# Side-chain edits in a nanobody against an antibiotic biosynthesis monooxygenase

The nanobody (VHH) covered an arginine-rich helical face of its target, together with an adjoining stretch of strand and loop. The target was an antibiotic biosynthesis monooxygenase from the Terrabacteria group, and the sequence used may represent one domain of it. All structures and effects on binding described here came from computation, not from experiment.

Target sequence: MYGLHGRIVATPGGGDALVALLLEGADGLADMESCRLYVISRDLKDPDAAWITEVWTDRAAHDASLKDERVREVIRRARPLIASMSDSMELVPVGGKGL

Starting nanobody: EVKLVESGGGLVQPGGSLRLSCAASGSTSLFPIMGWYRQTPGKQRDLVADIFLDGTTYYGDSVKGRFTISRDNTKNTVYLQMNSLKPEDTAVYYCYGETRSGGFYWGQGTQVTVSS

The predicted pose of the binder on its target:
Amino acid sequence: MYGLHGRIVATPGGGDALVALLLEGADGLADMESCRLYVISRDLKDPDAAWITEVWTDRAAHDASLKDERVREVIRRARPLIASMSDSMELVPVGGKGL
Amino acid sequence: EVKLVESGGGLVQPGGSLRLSCAASGSTSLFPIMGWYRQTPGKQRDLVADIFLDGTTYYGDSVKGRFTISRDNTKNTVYLQMNSLKPEDTAVYYCYGETRSGGFYWGQGTQVTVSS
Repeated sequence: MYGLHGRIVATPGGGDALVALLLEGADGLADMESCRLYVISRDLKDPDAAWITEVWTDRAAHDASLKDERVREVIRRARPLIASMSDSMELVPVGGKGL
Repeated sequence: EVKLVESGGGLVQPGGSLRLSCAASGSTSLFPIMGWYRQTPGKQRDLVADIFLDGTTYYGDSVKGRFTISRDNTKNTVYLQMNSLKPEDTAVYYCYGETRSGGFYWGQGTQVTVSS
């Protein structure tokens, strides 16, 4: 399995709009069985920051999702709302509840 | 640290051409997606074009047929050839890159002005 965990900071005041778009993107993944987990979280200390936790069957499945037209549409709309991005962690999920 | 540096902006007459470049540094991996957005004062950044590592492209409707995005993966660089420029193309053009791990990086922007 392939895991990602990262933080996205919206433009000032854009946190709610960013989270809404990320949730719309997650809905587009609902029928994509290679995506095992996709959790969007608000940062408790910064209303304009969000965290994304992802688990995929493998890296290639994640990379292929970036070409899915529903995913691309959401990403293109989200880009203007993103001020900066922390480095994401690439992870090897080894198990856990919910997987 | 990942940095994106734009170049090639400037002043040009309507109907003219410009070529923008954006070089990425500080990454050991190529960006799966690179591209360009543009912004006029008081508005959100608008998509101009993006390009995947494999050369797949997407263009915003207002630039389709006039602009061409390309990339040189040996230099981790993306280009925007802008032909048949119109006054409404006047904006700050921002390079962006998306990492495999879901990150977005923006350049500082380069001004393009299309005026008589």

Numbering is sequential along each chain and follows no antibody scheme. Target residues are marked as such, and all others belong to the binder.

In the starting model, target R79 formed salt bridges with D50 of CDR2 and E98 of CDR3 and lay against Y37, Y96 and W106. CDR2 also reached target L66, K67 and R72, while CDR3 met target R59, D63, I82, D87 and S88. Each step was made on, and compared with, the best design so far, termed the reference.

Step 1. D to E at position 50, in CDR2, was predicted to be helpful. The glutamate kept the salt bridges to target R72 and R79 and added one to target R76, against which it also packed. Its extra methylene probably gave the carboxylate better reach into this arginine cluster. CDR3 contacts shifted too, with S101 now lying against target D87 and E90. This design became the reference.

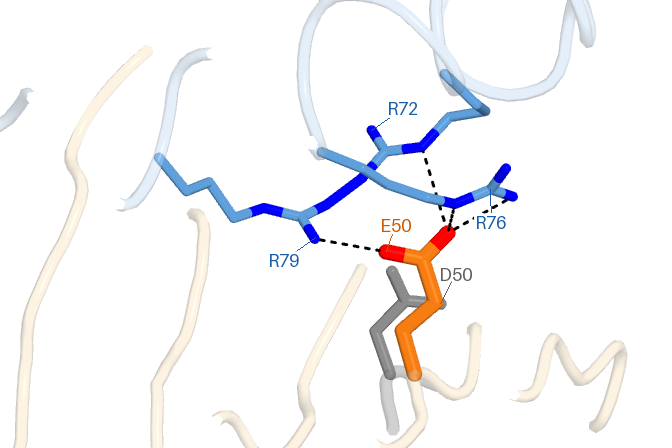
D to E at position 50, with the old side chain in gray, the new one in orange, and target R72, R76 and R79 in blue. Throughout, dashed lines are the polar contacts of just the one model drawn; a bond that most other predictions lack is treated as absent in the text.

Step 2. With R to K at position 100 and F to L at position 104, both in CDR3, computed binding went down. Lysine, like arginine, paired with target D63 and sat near the positive charge of target R59. Leucine retained the contacts of phenylalanine with target R79 and M85 and added target I82. These contacts did not explain the decline, and neither edit was kept.

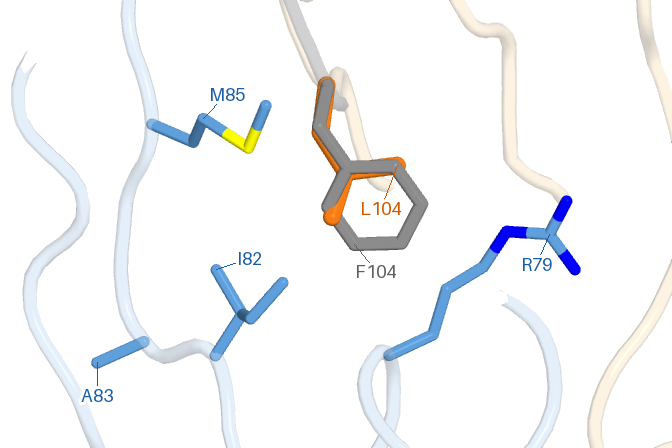
F to L at position 104, with target R79, I82, A83 and M85.

Step 3. Together, P to L at position 32, S to T at position 101, G to D at position 103 and F to L at position 104 were expected to enhance affinity. In CDR1, L32 brushed target L66, where proline had made no lasting contact. In CDR3, T101 gave up hydrogen bonds to target D87 and S88 and rested on target L4 and E90. Whereas G103 had bonded to target D87 through its backbone, D103 hydrogen-bonded to the backbone of target D87 and S88 and to the latter's side chain, while lying against target M85 and S86. L104 again reached target I82. No single edit could be credited, and all four entered the reference.

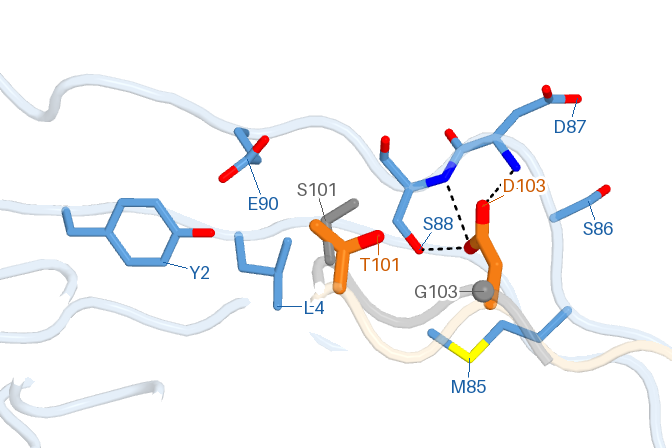
S to T at position 101 and G to D at position 103, with target Y2, L4, M85 to S88 and E90.

Step 4. Computed binding after F to Y at position 52, in CDR2, went up. The ring stayed against target R72 and left target K67, and the tyrosine formed a hydrogen bond with that arginine. This bond may have offset the loss of salt bridges from E50 to target R72 and from D54 to target K67. Y52 was carried forward.

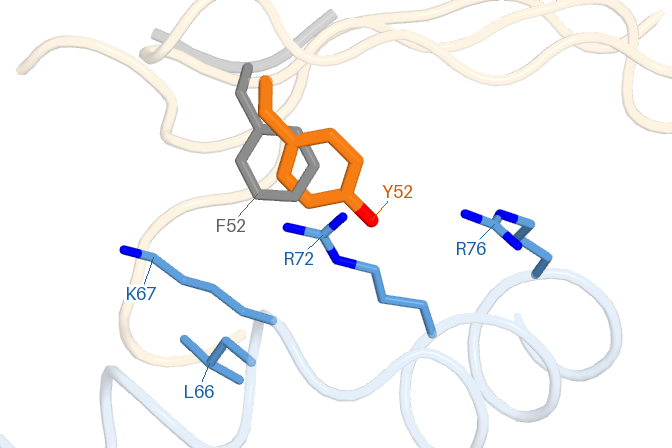
F to Y at position 52, with target L66, K67, R72 and R76.

Step 5. L to I at position 104 was predicted to be very harmful. Isoleucine preserved the main-chain hydrogen bond with target M85 and the contact with target I82, but no longer met target R79. Since the two side chains are equal in size, shape was the likely cause: a branch next to the backbone may fit this site poorly. The reference kept L104.

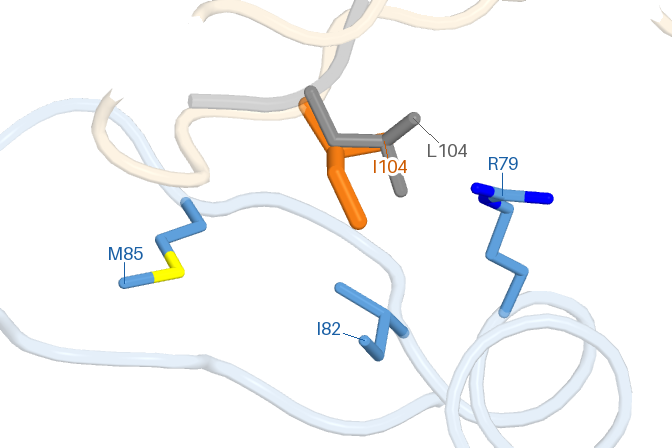
L to I at position 104, with target R79, I82 and M85.

Step 6. E to Q at position 50, combined with L to V at position 104, was expected to reduce affinity greatly. The neutral glutamine still lay against target R76 but could not form the salt bridges to target R76 and R79. Valine kept the contacts of leucine and added packing against target M85, while Y52 lost its hydrogen bond to target R72. Either the missing charge or the isoleucine-like branching of valine could have contributed. Both edits were discarded.

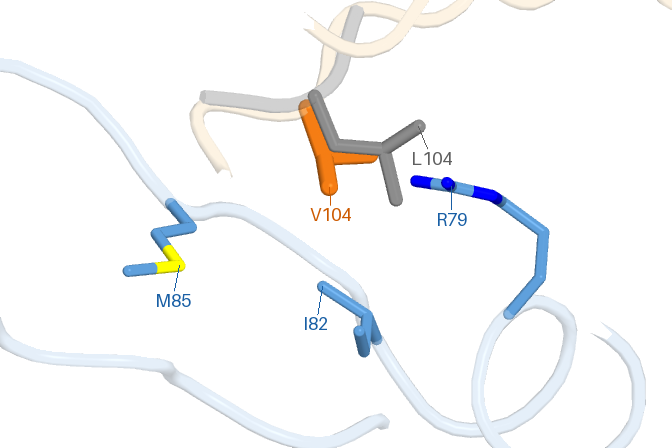
L to V at position 104, with target R79, I82 and M85.

Step 7. I to S at position 33, in CDR1, and T to L at position 99, in CDR3, were jointly predicted to be helpful. Isoleucine had only grazed target R79, whereas serine hydrogen-bonded to it. Position 99 had no persistent target contact before or after, and the hydrogen bond from Y52 to target R72 disappeared. A small polar partner for target R79 was a plausible source of the gain, although it was not tested alone. The reference took both edits.

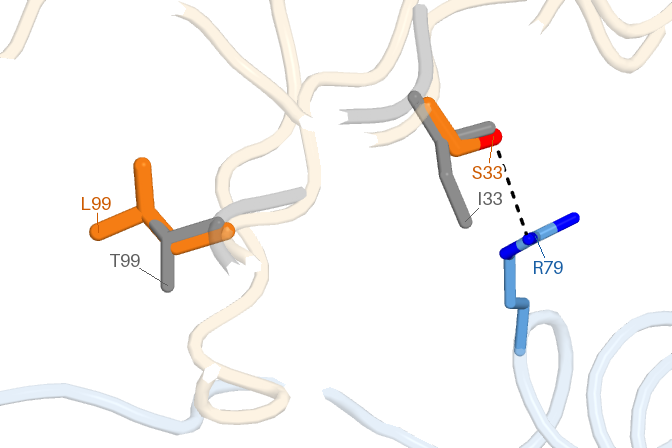
I to S at position 33 and T to L at position 99, with target R79.

Step 8. G to L at position 102, in CDR3, left computed binding essentially unchanged. Glycine had made marginal contact with target M85, and leucine reached target L66 and I75. The added hydrophobic contact brought no evident benefit, and G102 stayed.

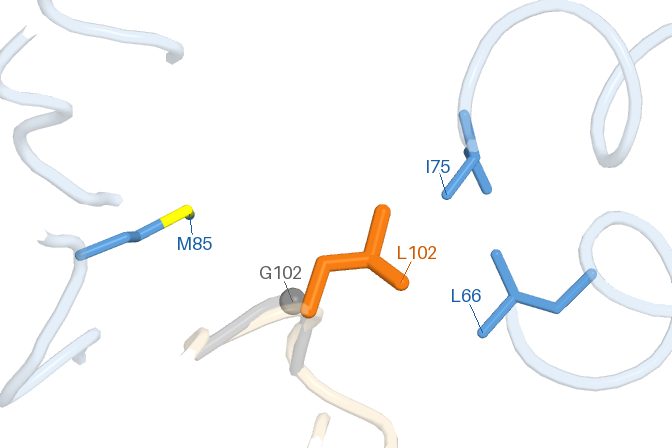
G to L at position 102, with target L66, I75 and M85.

Step 9. G to A at position 102 was predicted to be harmless but gave no advantage. The methyl group settled against target M85, while S33 lost its hydrogen bond to target R79, and the two changes may have cancelled. The reference was unchanged.

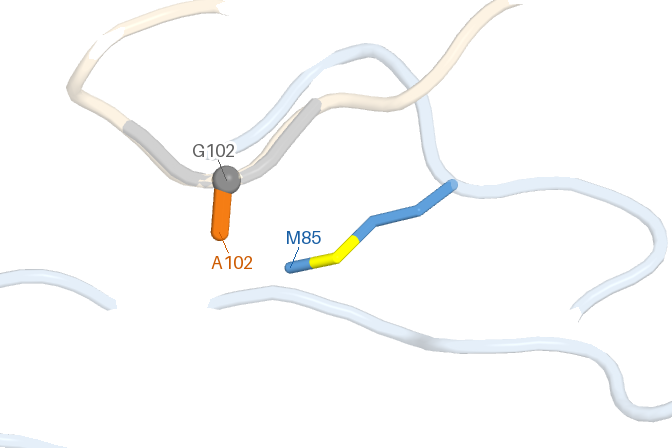
G to A at position 102, with target M85.

Step 10. D to Y at position 103 was expected to reduce affinity. The ring lay along target M85, S86 and D87 without the aspartate's hydrogen bonds to target D87 and S88. T101 gained a backbone hydrogen bond to target S88, but L104 lost its own to target M85. This target loop appeared to suit a compact hydrogen-bond acceptor better than a bulky ring, and D103 was retained.

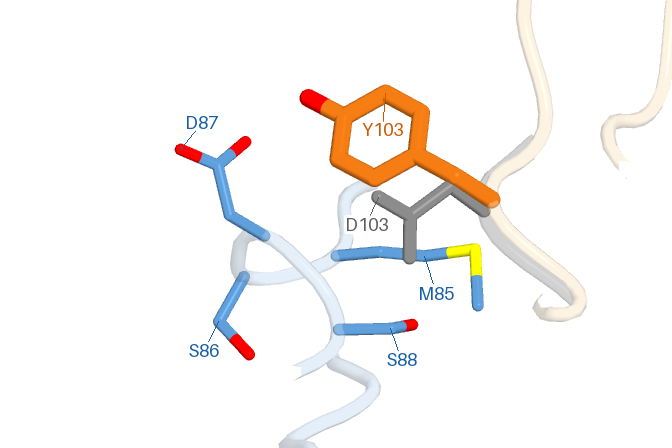
D to Y at position 103, with target M85, S86, D87 and S88.

Step 11. After Y to T at position 58, in CDR2, computed binding held level. Threonine lay against target R76 as tyrosine had and added a hydrogen bond to it, which suggested that the aromatic ring was dispensable. The edit was not adopted.

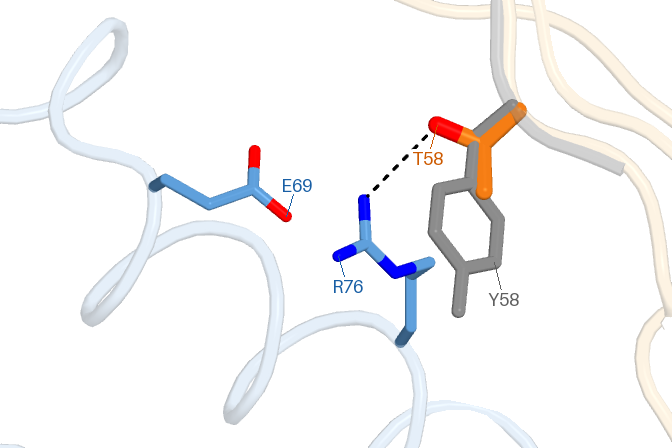
Y to T at position 58, with target E69 and R76.

Step 12. Y to W at position 105, in CDR3, was expected to leave affinity about the same. Tyrosine had only skimmed target S86, and tryptophan found no stable partner, consistent with a peripheral position. L104 lost contact with target R79 at no apparent cost, so that loss alone probably did not account for step 5. The reference kept Y105.

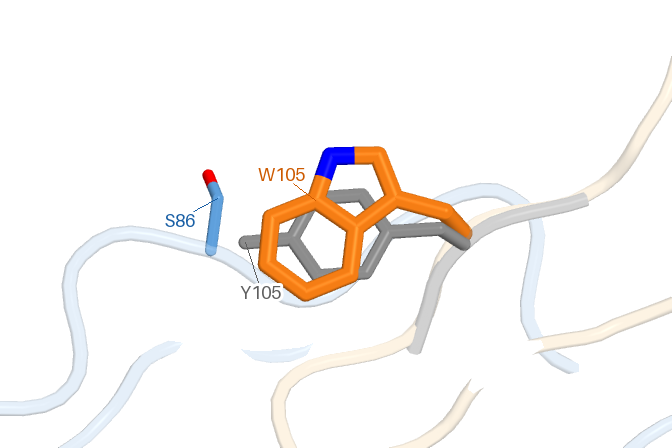
Y to W at position 105, with target S86.

Step 13. With L to W at position 104, computed binding went down sharply. Tryptophan contacted target R79, I82 and M85 as leucine had, but its surroundings changed. Target R79 lost its hydrogen bond with Y37 and its packing with W106, and gained a hydrogen bond with Y52. The large indole may have displaced the arginine from its framework partners. The edit was rejected.

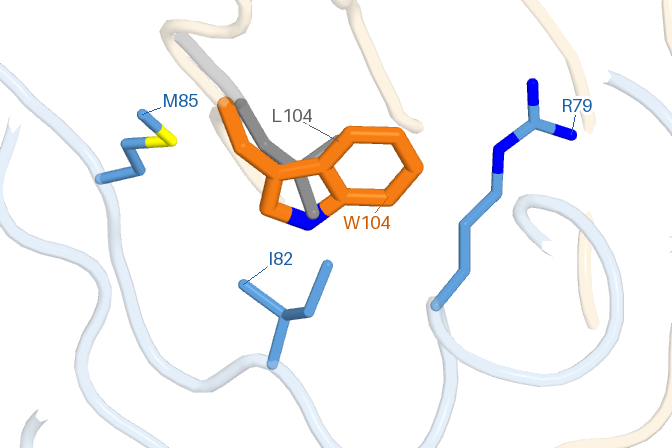
L to W at position 104, with target R79, I82 and M85.

Step 14. E to R at position 50 and Y to G at position 58 were together predicted to be strongly harmful. R50 hydrogen-bonded to the backbone of target R72, but the salt bridges to target R76 and R79 gave way to a like charge beside the latter. G58 no longer contacted target R76. Charge reversal seemed the likelier cause, given the earlier tolerance at position 58, although glycine was not tested separately. Neither edit was kept.

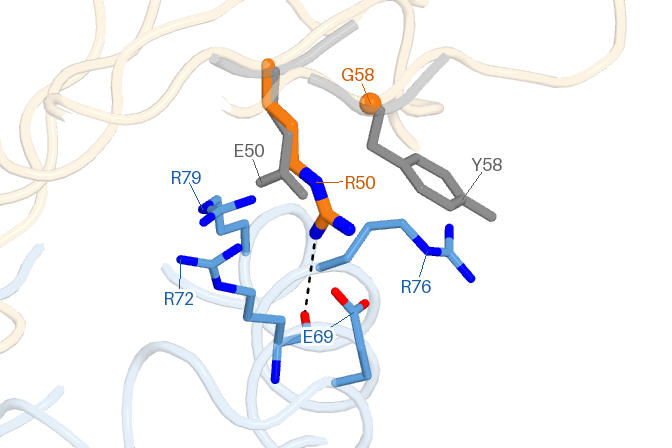
E to R at position 50 and Y to G at position 58, with target E69, R72, R76 and R79.

Step 15. Y to L at position 52, paired with E to I at position 98, was expected to reduce affinity substantially. Packing at position 52 moved from target R72 to target K67. The salt bridge from position 98 to target R79 vanished, as did the hydrogen bonds from S33 and Y37 to that arginine. New salt bridges from D46, E50 and D54 to other basic target residues apparently could not compensate. The effects of the two edits were not separable, and the reference stood.

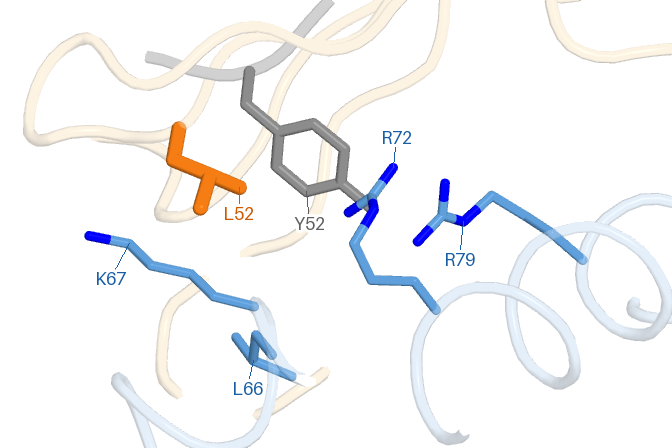
Y to L at position 52, with target L66, K67, R72 and R79.

Step 16. Following D to N at position 103 and Y to K at position 105, computed binding went down steeply. Asparagine still hydrogen-bonded to the target loop, but its backbone partners became target S86 and S88 instead of target D87 and S88. L104 lost its main-chain bond with target M85, and K105 had no regular target contact. CDR3 may have shifted along the target in response to either edit, and both were dropped.

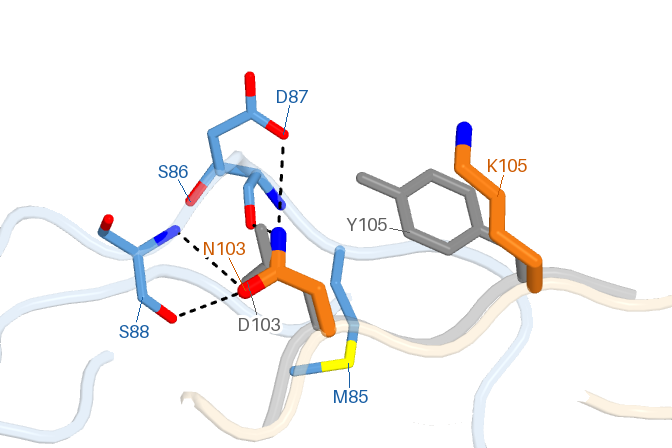
D to N at position 103 and Y to K at position 105, with target M85, S86, D87 and S88.

Step 17. S to N at position 33 with D to V at position 103 was predicted to be highly harmful. Asparagine preserved the hydrogen bond to target R79. Valine lost the aspartate's hydrogen bonds and made only faint contact with target M85, S86 and S88. This pointed to position 103 as the probable cause without isolating it. The reference kept S33 and D103.

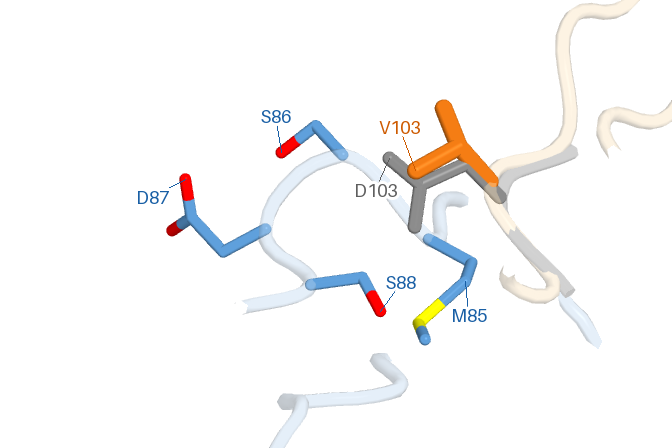
D to V at position 103, with target M85, S86, D87 and S88.

Step 18. Y to D at position 58 was predicted to be harmless, with no clear gain. Aspartate stayed against target R76 and added a salt bridge to it. That arginine already paired with E50, so another carboxylate may have had little to add. Y58 remained.

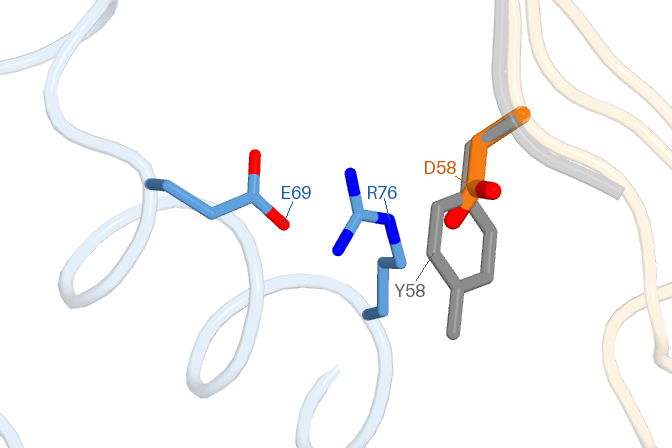
Y to D at position 58, with target E69 and R76.

The best design overall was the reference established in step 7, which combined the edits of steps 1, 3, 4 and 7. Its computed binding was far better than that of the starting nanobody, and its interface was predicted with confidence.

Final nanobody: EVKLVESGGGLVQPGGSLRLSCAASGSTSLFLSMGWYRQTPGKQRDLVAEIYLDGTTYYGDSVKGRFTISRDNTKNTVYLQMNSLKPEDTAVYYCYGELRTGDLYWGQGTQVTVSS

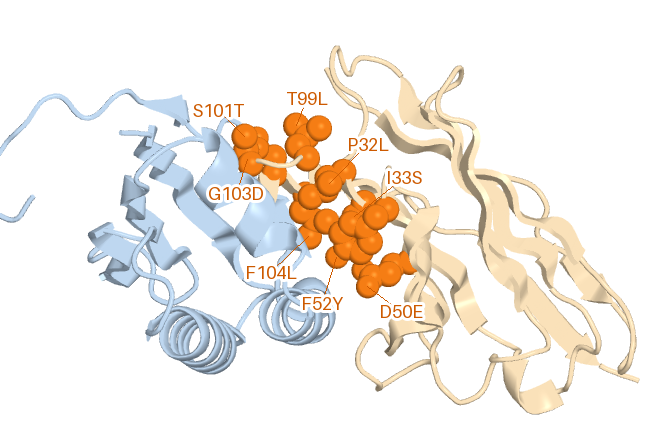
The whole final complex, with the target in pale blue, the binder in pale orange, and side chains that differ from the start as orange spheres.

On the helical face, the predictions favored a binder that surrounded target R79 with complementary groups. These were acidic side chains at positions 50 and 98, a small polar one at position 33, and the rings of Y37, Y96 and W106. Glutamate was preferred to aspartate at position 50, where it also reached target R76, and tyrosine to phenylalanine at position 52, beside target R72. Along the strand and loop, the favored design used aspartate at position 103 to hydrogen-bond with target D87 and S88. Leucine at position 104 lay against target R79 and I82, with its backbone bonded to target M85.

The predictions disfavored isoleucine or tryptophan at position 104 and tyrosine at position 103. They also disfavored every combination that removed the negative charge at position 50, 98 or 103. Positions 58, 102 and 105 tolerated the single edits tried, but even added contacts there brought no predicted gain.